# Editing a nanobody against a DUF1572 domain-containing protein

The target is a DUF1572 domain-containing protein from the Bacteroidota/Chlorobiota group.

Target sequence: MNLATFFERGLDKLKEEINLFNNEEDIWKIKEGIYNSAGNLTMHLLGNLNHFIGKTLGNTDYVRKRDEEFSVKNIPREKLISDINSLKEVIKNTLPHSSEEDLQKEFPVKIQEQTFTTQNMLIYLLAHFNYHLGQVNYLRRML

Starting nanobody, numbered sequentially rather than by an antibody scheme: QVQLQESGGGLVQPGGSLRLSCAASGTSFSGFAVGWYRQAPGKERELVASIIIFFLINYAESVEGRFTISRDNVKNTLYLQMNSLKPEDTAMYYCRDGESDSWGQGTQVTVSS

A model of the two together, with the target as the first chain:
Amino acid sequence: MNLATFFERGLDKLKEEINLFNNEEDIWKIKEGIYNSAGNLTMHLLGNLNHFIGKTLGNTDYVRKRDEEFSVKNIPREKLISDINSLKEVIKNTLPHSSEEDLQKEFPVKIQEQTFTTQNMLIYLLAHFNYHLGQVNYLRRML
Amino acid sequence: QVQLQESGGGLVQPGGSLRLSCAASGTSFSGFAVGWYRQAPGKERELVASIIIFFLINYAESVEGRFTISRDNVKNTLYLQMNSLKPEDTAMYYCRDGESDSWGQGTQVTVSS
Repeated sequence: MNLATFFERGLDKLKEEINLFNNEEDIWKIKEGIYNSAGNLTMHLLGNLNHFIGKTLGNTDYVRKRDEEFSVKNIPREKLISDINSLKEVIKNTLPHSSEEDLQKEFPVKIQEQTFTTQNMLIYLLAHFNYHLGQVNYLRRML
Repeated sequence: QVQLQESGGGLVQPGGSLRLSCAASGTSFSGFAVGWYRQAPGKERELVASIIIFFLINYAESVEGRFTISRDNVKNTLYLQMNSLKPEDTAMYYCRDGESDSWGQGTQVTVSS
């Protein structure tokens, strides 16, 4: 089992959630007490992983604009799905079959002035992804 | 753009307590990285406490056991409970959203007899 497989499976579940919205506009709706739509959470997860896996580990040319992740509206469902598929390819091309040596190397950037191993950083990214995937699932089911 | 506003600072005697708050507006606090920093006169700004991925908490060694960071996602607010305060805790305290690299304006904590 490698870490790339966990991210790919998570992205498949995110696609499944986006496709399960009966009304496309509901992807961008919120309920009282909820700050972020499923669409904005999807944009956020795409930005987070394209940045920390794609750009940071994989040297892609991705430029993250985090504020836009939470302010954009009404991106077509098919565009969201296409972007999820593109991120899956970035993950396949970036995350090696894990050698223990590669995973124990220092992650190239600090988070809150702290240094983490690449393994720990990937675990944190996966935990963060699944936290928001859960939010997407519940918001969809409430709408 | 997340906007951050700290409150709860003040003058307190050694051994006393304060609770700092940081209210976020504009959007939600980062789920990935949030924290409290401080800067004493003539010193560099230093990390005091952080929450990574909502639940991984880290403290500077100098405050461990005395300070508690927490967040309330319903109120979109980050907290720092500071107990057993010492004169060396005197500093301007800042909250930070580490994903957007956003900072509050700070709240002064002064521990003096």

All structures and binding outcomes described here are computed predictions, not measurements.

## V34A/S100T

The mutant V34A/S100T increases predicted affinity over the starting design. In the binder's CDR3, Ser100 only grazes target Arg66, whereas Thr100, with its extra methyl group, rests against target Phe70. In CDR1, Ala34 lacks the backbone hydrogen bond that Val34 makes to target Gln112.

The whole nanobody also shifts: its Phe32 leaves target Ile111 and Met121 and meets Tyr131. With two edits and a changed orientation, the gain cannot be assigned to one side chain. This mutant becomes the template, the best design so far, on which further edits are made.

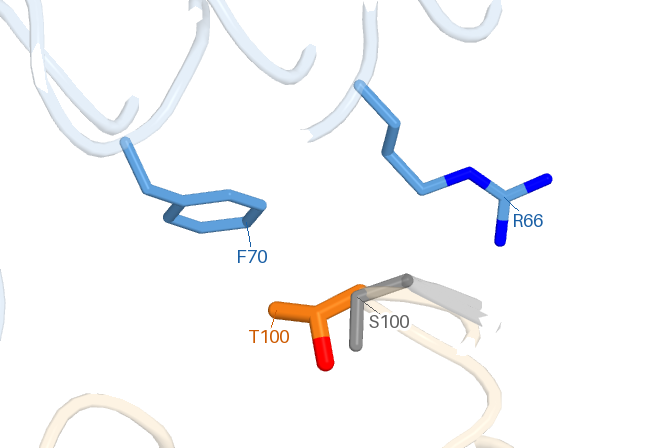
S100T near target Arg66 and Phe70, with the old binder overlaid on the new position, the old side chain in gray, the new one in orange and target residues in blue. Dashes in these pictures mark polar contacts in a single prediction; only those that persist from model to model count as bonds in the text.

## S30R/F32V/N58R/R96I

Predicted affinity decreases sharply with S30R/F32V/N58R/R96I, and no reliable complex is obtained. In the template, binder Phe32 lies among target Tyr124, Ala127, His128 and Tyr131, a surface that valine is probably too small to cover. Binder Arg96 forms a salt bridge with target Glu113, which isoleucine cannot do. The new arginines replace Ser30, at the edge of target Tyr131, and Asn58, against target Gln114. Any of these edits could contribute, and the template stays.

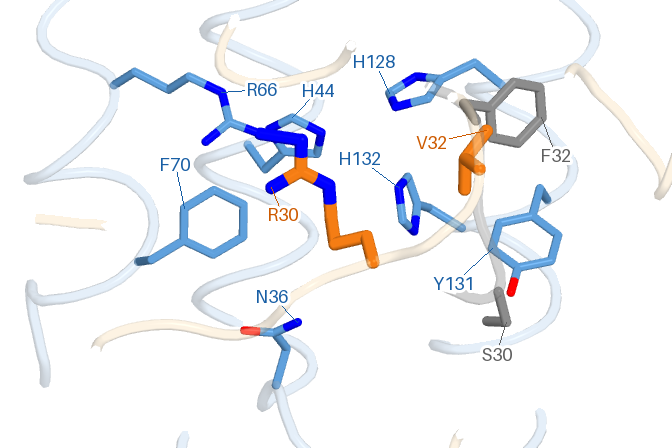
F32V and S30R, shown with target residues including His128, Tyr131 and His132.

## A33D

The single edit A33D increases predicted affinity. Ala33, in CDR1, makes only glancing contact with target Ile111, Gln112 and Tyr124. Aspartate reaches farther, lying against Ile111 and Tyr124 and forming a hydrogen bond with the tyrosine. A short carboxylate is a good acceptor for a phenolic hydroxyl, which plausibly explains the gain. Asp33 joins the template.

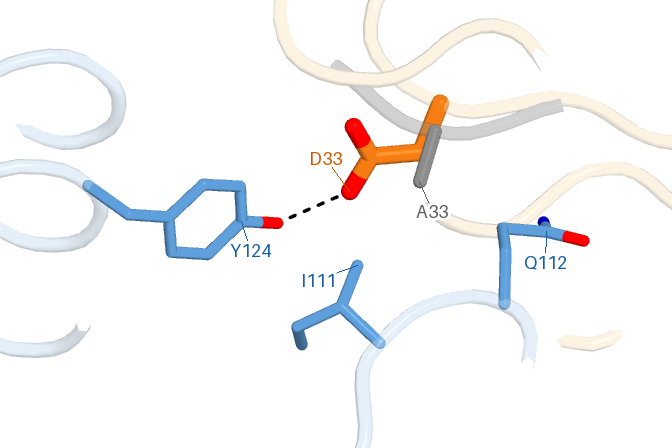
A33D beside target Ile111, Gln112 and Tyr124.

## S28I/F54G

With S28I/F54G, predicted affinity decreases. In CDR1, Ser28 brushes target Tyr35, while Ile28 sits against target Asn36. In CDR2, Phe54 leans on target Tyr131, and glycine leaves no steady contact there. Losing the aromatic ring is a likely cost, although the edits are not separated. Binder Asp33 gains a hydrogen bond to target Gln112, but that is not enough, and neither edit is kept.

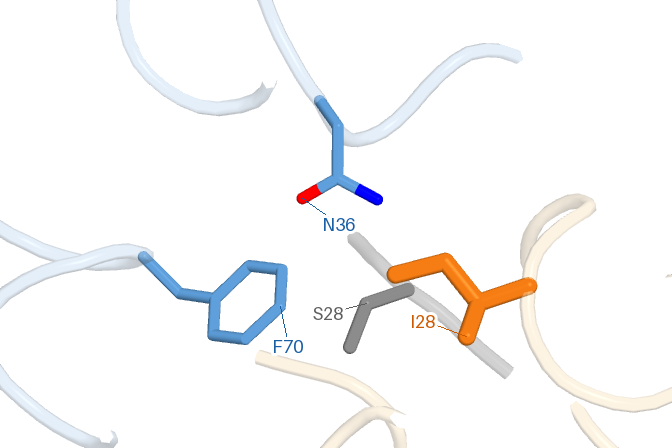
S28I, shown with target Asn36 and Phe70.

## F32Y/D33S/F54S/T100N

F32Y/D33S/F54S/T100N brings a large decrease in predicted affinity and leaves the binder without a dependable placement. All four positions touch the target in the template. Tyr32 adds a hydroxyl to the ring beside target His128, and Ser33 may be too short to reach target Tyr124. Ser54 and Asn100 put polar groups where the binder meets target Tyr131 and Phe70. These possible costs cannot be told apart, and the template is unchanged.

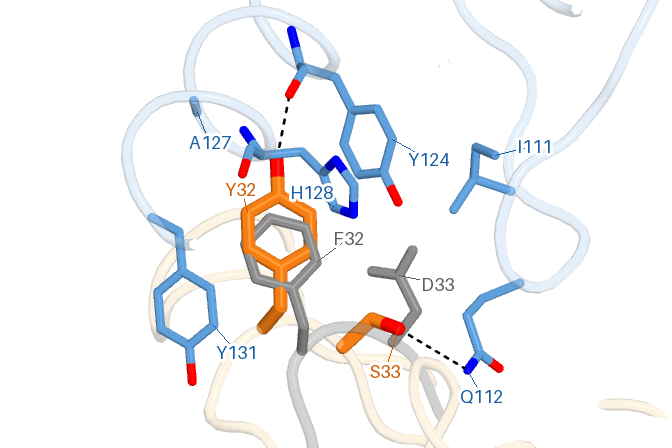
F32Y and D33S, shown with target Ile111, Gln112, Tyr124, Ala127, His128 and Tyr131.

## G26L/D101T

Predicted affinity decreases steeply for G26L/D101T. Binder Gly26 skims target Tyr35, but leucine finds no stable partner. Binder Asp101 lies against target Arg66, whereas Thr101 only brushes Asp67. The neighboring CDR3 residues suffer too: Glu99 loses its hydrogen bond to target His44 and its contact with His128, and Thr100 leaves Phe70. An acidic residue beside Arg66 may help position this loop, though Leu26 could share the blame. The mutant is discarded.

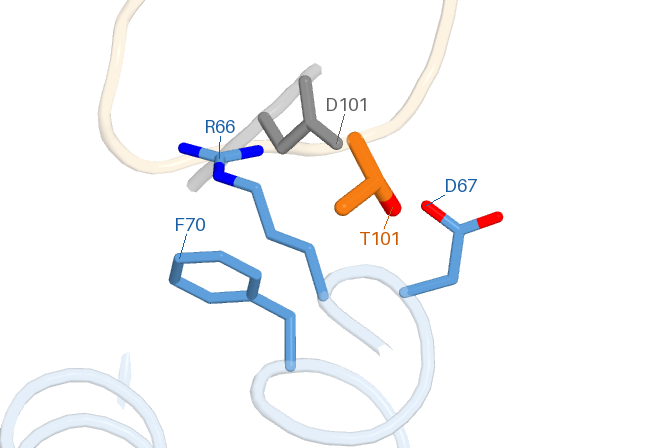
D101T near target Arg66, Asp67 and Phe70, with the old binder overlaid on the new position.

## S28I/S30L/A34I/I53L

The combination S28I/S30L/A34I/I53L increases predicted affinity. The clearest local change is in CDR2, where Ile53 hardly reaches target Ala127 but Leu53 settles against target Tyr124. Leucine branches farther from the backbone, which may suit the ring better.

The CDR1 edits add little directly. Ile28 and Ile34 remain in marginal contact with target Tyr35 and Gln112, respectively, and Leu30 has no steady partner. Around them, however, binder Phe29 meets Tyr35, and Asp33 gains backbone and side-chain hydrogen bonds to Gln112, while Ile52 loses target Phe116. The edits may act partly by reseating CDR1, but none can be credited alone. All four enter the template.

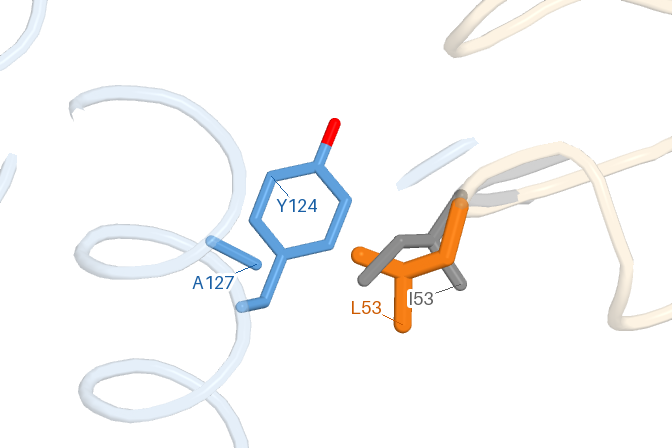
I53L beside target Tyr124 and Ala127.

## T27V/F29Q/F32L/E99K

A large decrease in predicted affinity follows T27V/F29Q/F32L/E99K. Binder Glu99 forms hydrogen bonds with target His44, His128 and His132. Lysine reverses the charge, loses these bonds and lies against target Phe70 instead. Leu32 keeps target Tyr131 but gives up the Tyr124 and His128 contacts of phenylalanine. Val27 lacks the backbone hydrogen bond from Thr27 to target Asn36, while Gln29 preserves the contact with target Tyr35. Several interactions disappear together, so the cause is unresolved. The template stands.

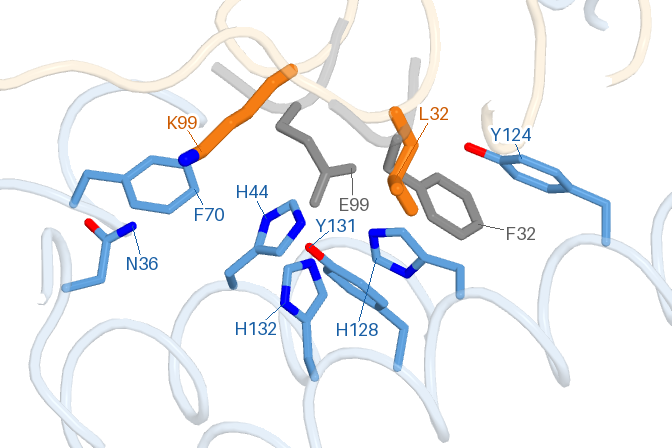
E99K and F32L, shown with target residues including His44, Phe70, Tyr124, His128, Tyr131 and His132.

## E99S

On its own, E99S greatly decreases predicted affinity. Serine still forms a hydrogen bond with target His44, but no longer with His128 or His132. Binder Asn76 also loses target Tyr35, and binder Arg96 loses its hydrogen bond to Gln112. Polarity alone seems insufficient here: the histidine cluster probably needs the reach and carboxylate of glutamate. The template keeps Glu99.

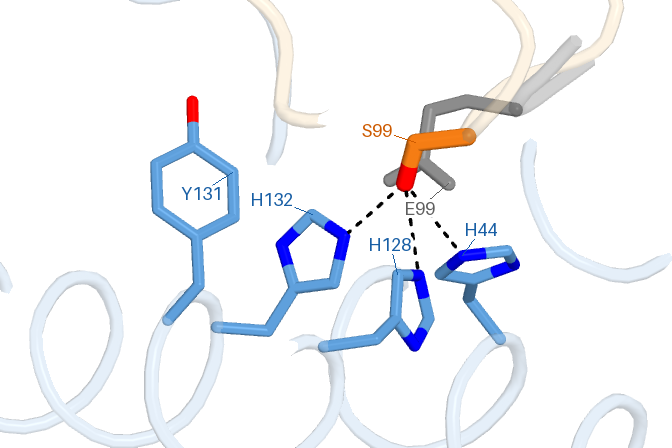
E99S with target His44, His128, Tyr131 and His132.

## G98Q

Predicted affinity decreases strongly with G98Q. Like glycine, the new CDR3 glutamine makes a backbone hydrogen bond to target Arg66. It also contacts target Ile111 and Gln112 and bonds to the backbone of the latter. Meanwhile, binder Asp33 and Arg96 both lose side-chain hydrogen bonds to Gln112. The added side chain apparently displaces better interactions than it supplies, so new contacts need not mean a net gain. Gly98 is retained.

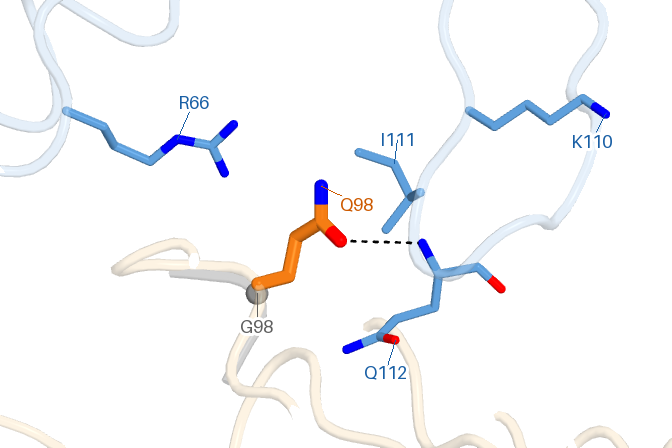
G98Q with target Arg66, Lys110, Ile111 and Gln112.

## F29S/N58S

The mutant F29S/N58S decreases predicted affinity. Binder Phe29 rests on target Tyr35, whereas serine leaves that ring and only grazes target Tyr131. Binder Thr27 picks up a contact with Tyr35, but framework Asn76 loses its hold on it. Ser58, in CDR2, touches target Gln114 as asparagine does. The lost aromatic contact is thus the likelier cause, though it is not isolated. The template remains as it is.

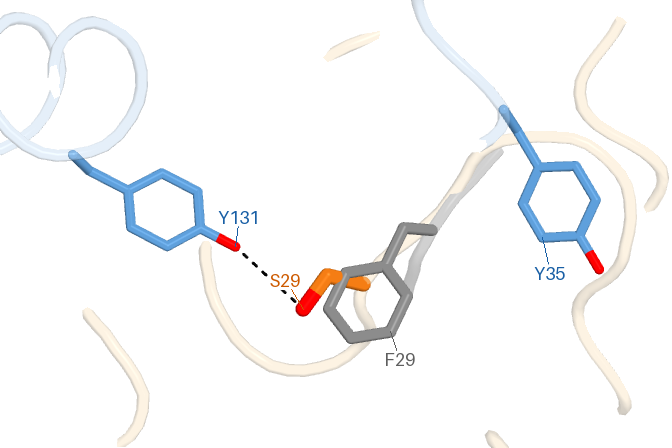
F29S with target Tyr35 and Tyr131.

## E99L

For E99L, the decrease in predicted affinity is large. Leucine is close to glutamate in size, but its side chain cannot form hydrogen bonds, and it only brushes target His44, Arg66, Phe70, His128 and His132. Binder Asp33 and Arg96 also lose hydrogen bonds to target Gln112. Taken with the serine and lysine mutants, this suggests that the site needs an acceptor of suitable length rather than mere bulk. Glu99 stays.

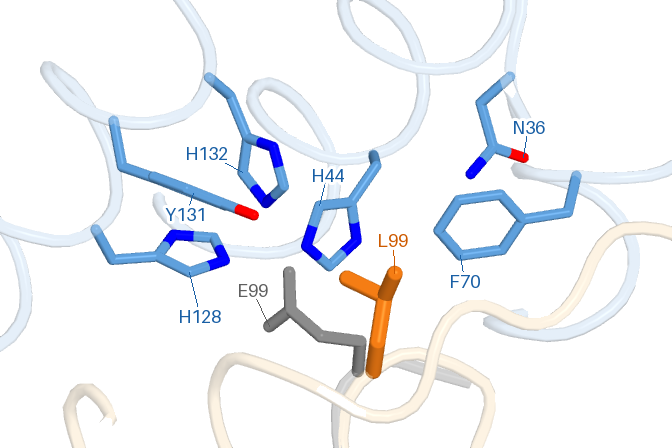
E99L, shown with target residues including His44, Phe70, His128 and His132.

## D33R/G35K/G98L/D101Y

D33R/G35K/G98L/D101Y decreases predicted affinity severely, and no credible bound arrangement emerges. Arg33 puts a long cation in place of the carboxylate that bonds to target Gln112 and Tyr124. Lys35 and Leu98 add bulk where the binder has glycines near target Gln112 and Arg66, and Tyr101 removes the negative charge beside Arg66. Crowding and altered charge are both plausible causes. None of the edits is carried forward.

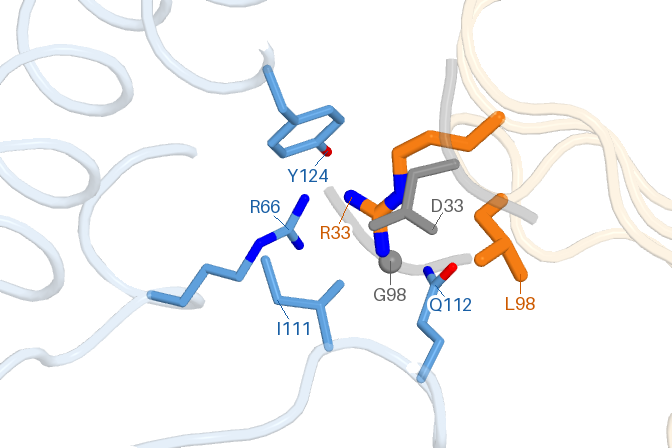
D33R and G98L, shown with target Arg66, Ile111, Gln112 and Tyr124.

## T100V

Predicted affinity decreases with T100V. Valine has nearly the shape of threonine, with a methyl in place of the hydroxyl, and it still lies against target Phe70. The only apparent loss is elsewhere, the hydrogen bond from binder Asn76 to target Tyr35. The local contacts do not explain the result, although the hydroxyl may help CDR3 hold its shape. The template keeps Thr100.

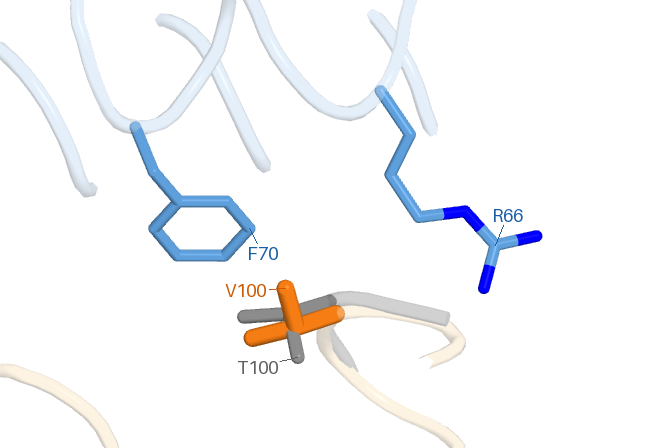
T100V beside target Arg66 and Phe70.

## I34L/I52M/F54L/R96K

Although chemically conservative, I34L/I52M/F54L/R96K decreases predicted affinity. Binder Met52 keeps target Ile111, Gln112 and Gln114 but trades Tyr124 for Phe116. Leu54 still meets target Tyr131, and Leu34 stays at the fringe of Gln112. Lys96 avoids the close approach of Arg96 to the like-charged target Arg66, but loses the hydrogen bond to Gln112. Binder Asp33 loses its backbone bond to that residue too. A looser grip on Gln112 may be responsible, and the template is retained.

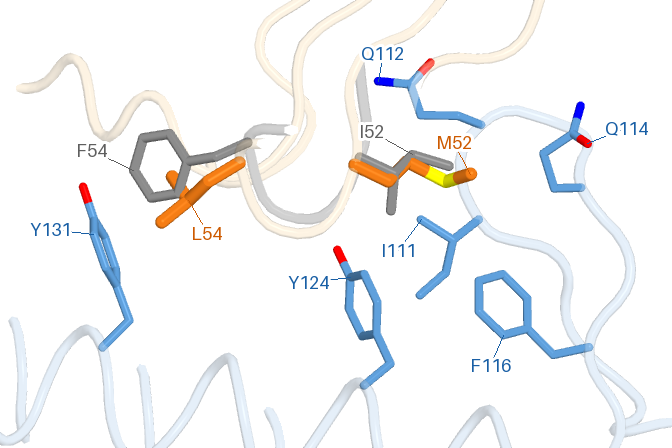
I52M and F54L with target Ile111, Gln112, Gln114, Phe116, Tyr124 and Tyr131.

## The resulting design

The best design is the template established by S28I/S30L/A34I/I53L, which differs from the start by S28I/S30L/A33D/V34I/I53L/S100T. Its predicted affinity is far higher than that of the starting nanobody, and its interface is modelled with confidence.

Final sequence: QVQLQESGGGLVQPGGSLRLSCAASGTIFLGFDIGWYRQAPGKERELVASIILFFLINYAESVEGRFTISRDNVKNTLYLQMNSLKPEDTAMYYCRDGETDSWGQGTQVTVSS

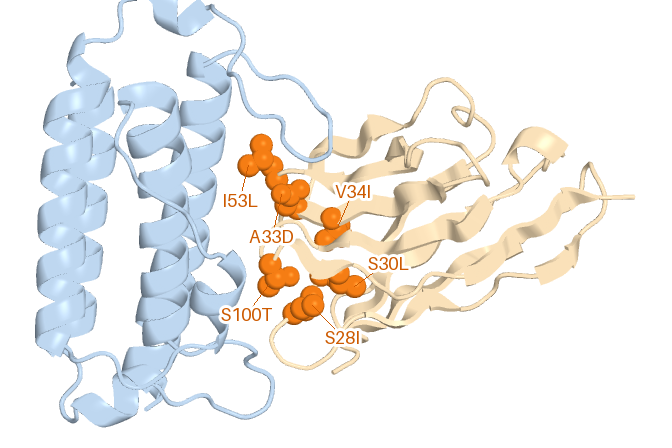
The whole final complex, with the target in pale blue, the binder in pale orange and side chains that differ from the start as orange spheres.

## What this target wants from a binder

The predictions favor glutamate at binder position 99, facing target His44, His128 and His132, and aspartate at 33, linking target Tyr124 and Gln112. They also favor glycine at 98, which seems to leave room for binder Asp33 and Arg96 to bond with Gln112, and threonine over valine at 100, against target Phe70. Single edits support each of these preferences.

Less certainly, because the evidence comes from combined edits, the predictions favor hydrophobic cover for the target's tyrosines: binder Phe29 on Tyr35, Phe32 and Phe54 on Tyr131, and Phe32, Ile52 and Leu53 on Tyr124. The same caution applies to binder Asp101 beside target Arg66.

The changes they disfavor are removing the carboxylate at 99, adding bulk at 98, shrinking the aromatic side chains, and gaining new contacts at the expense of the hydrogen bonds around target Gln112.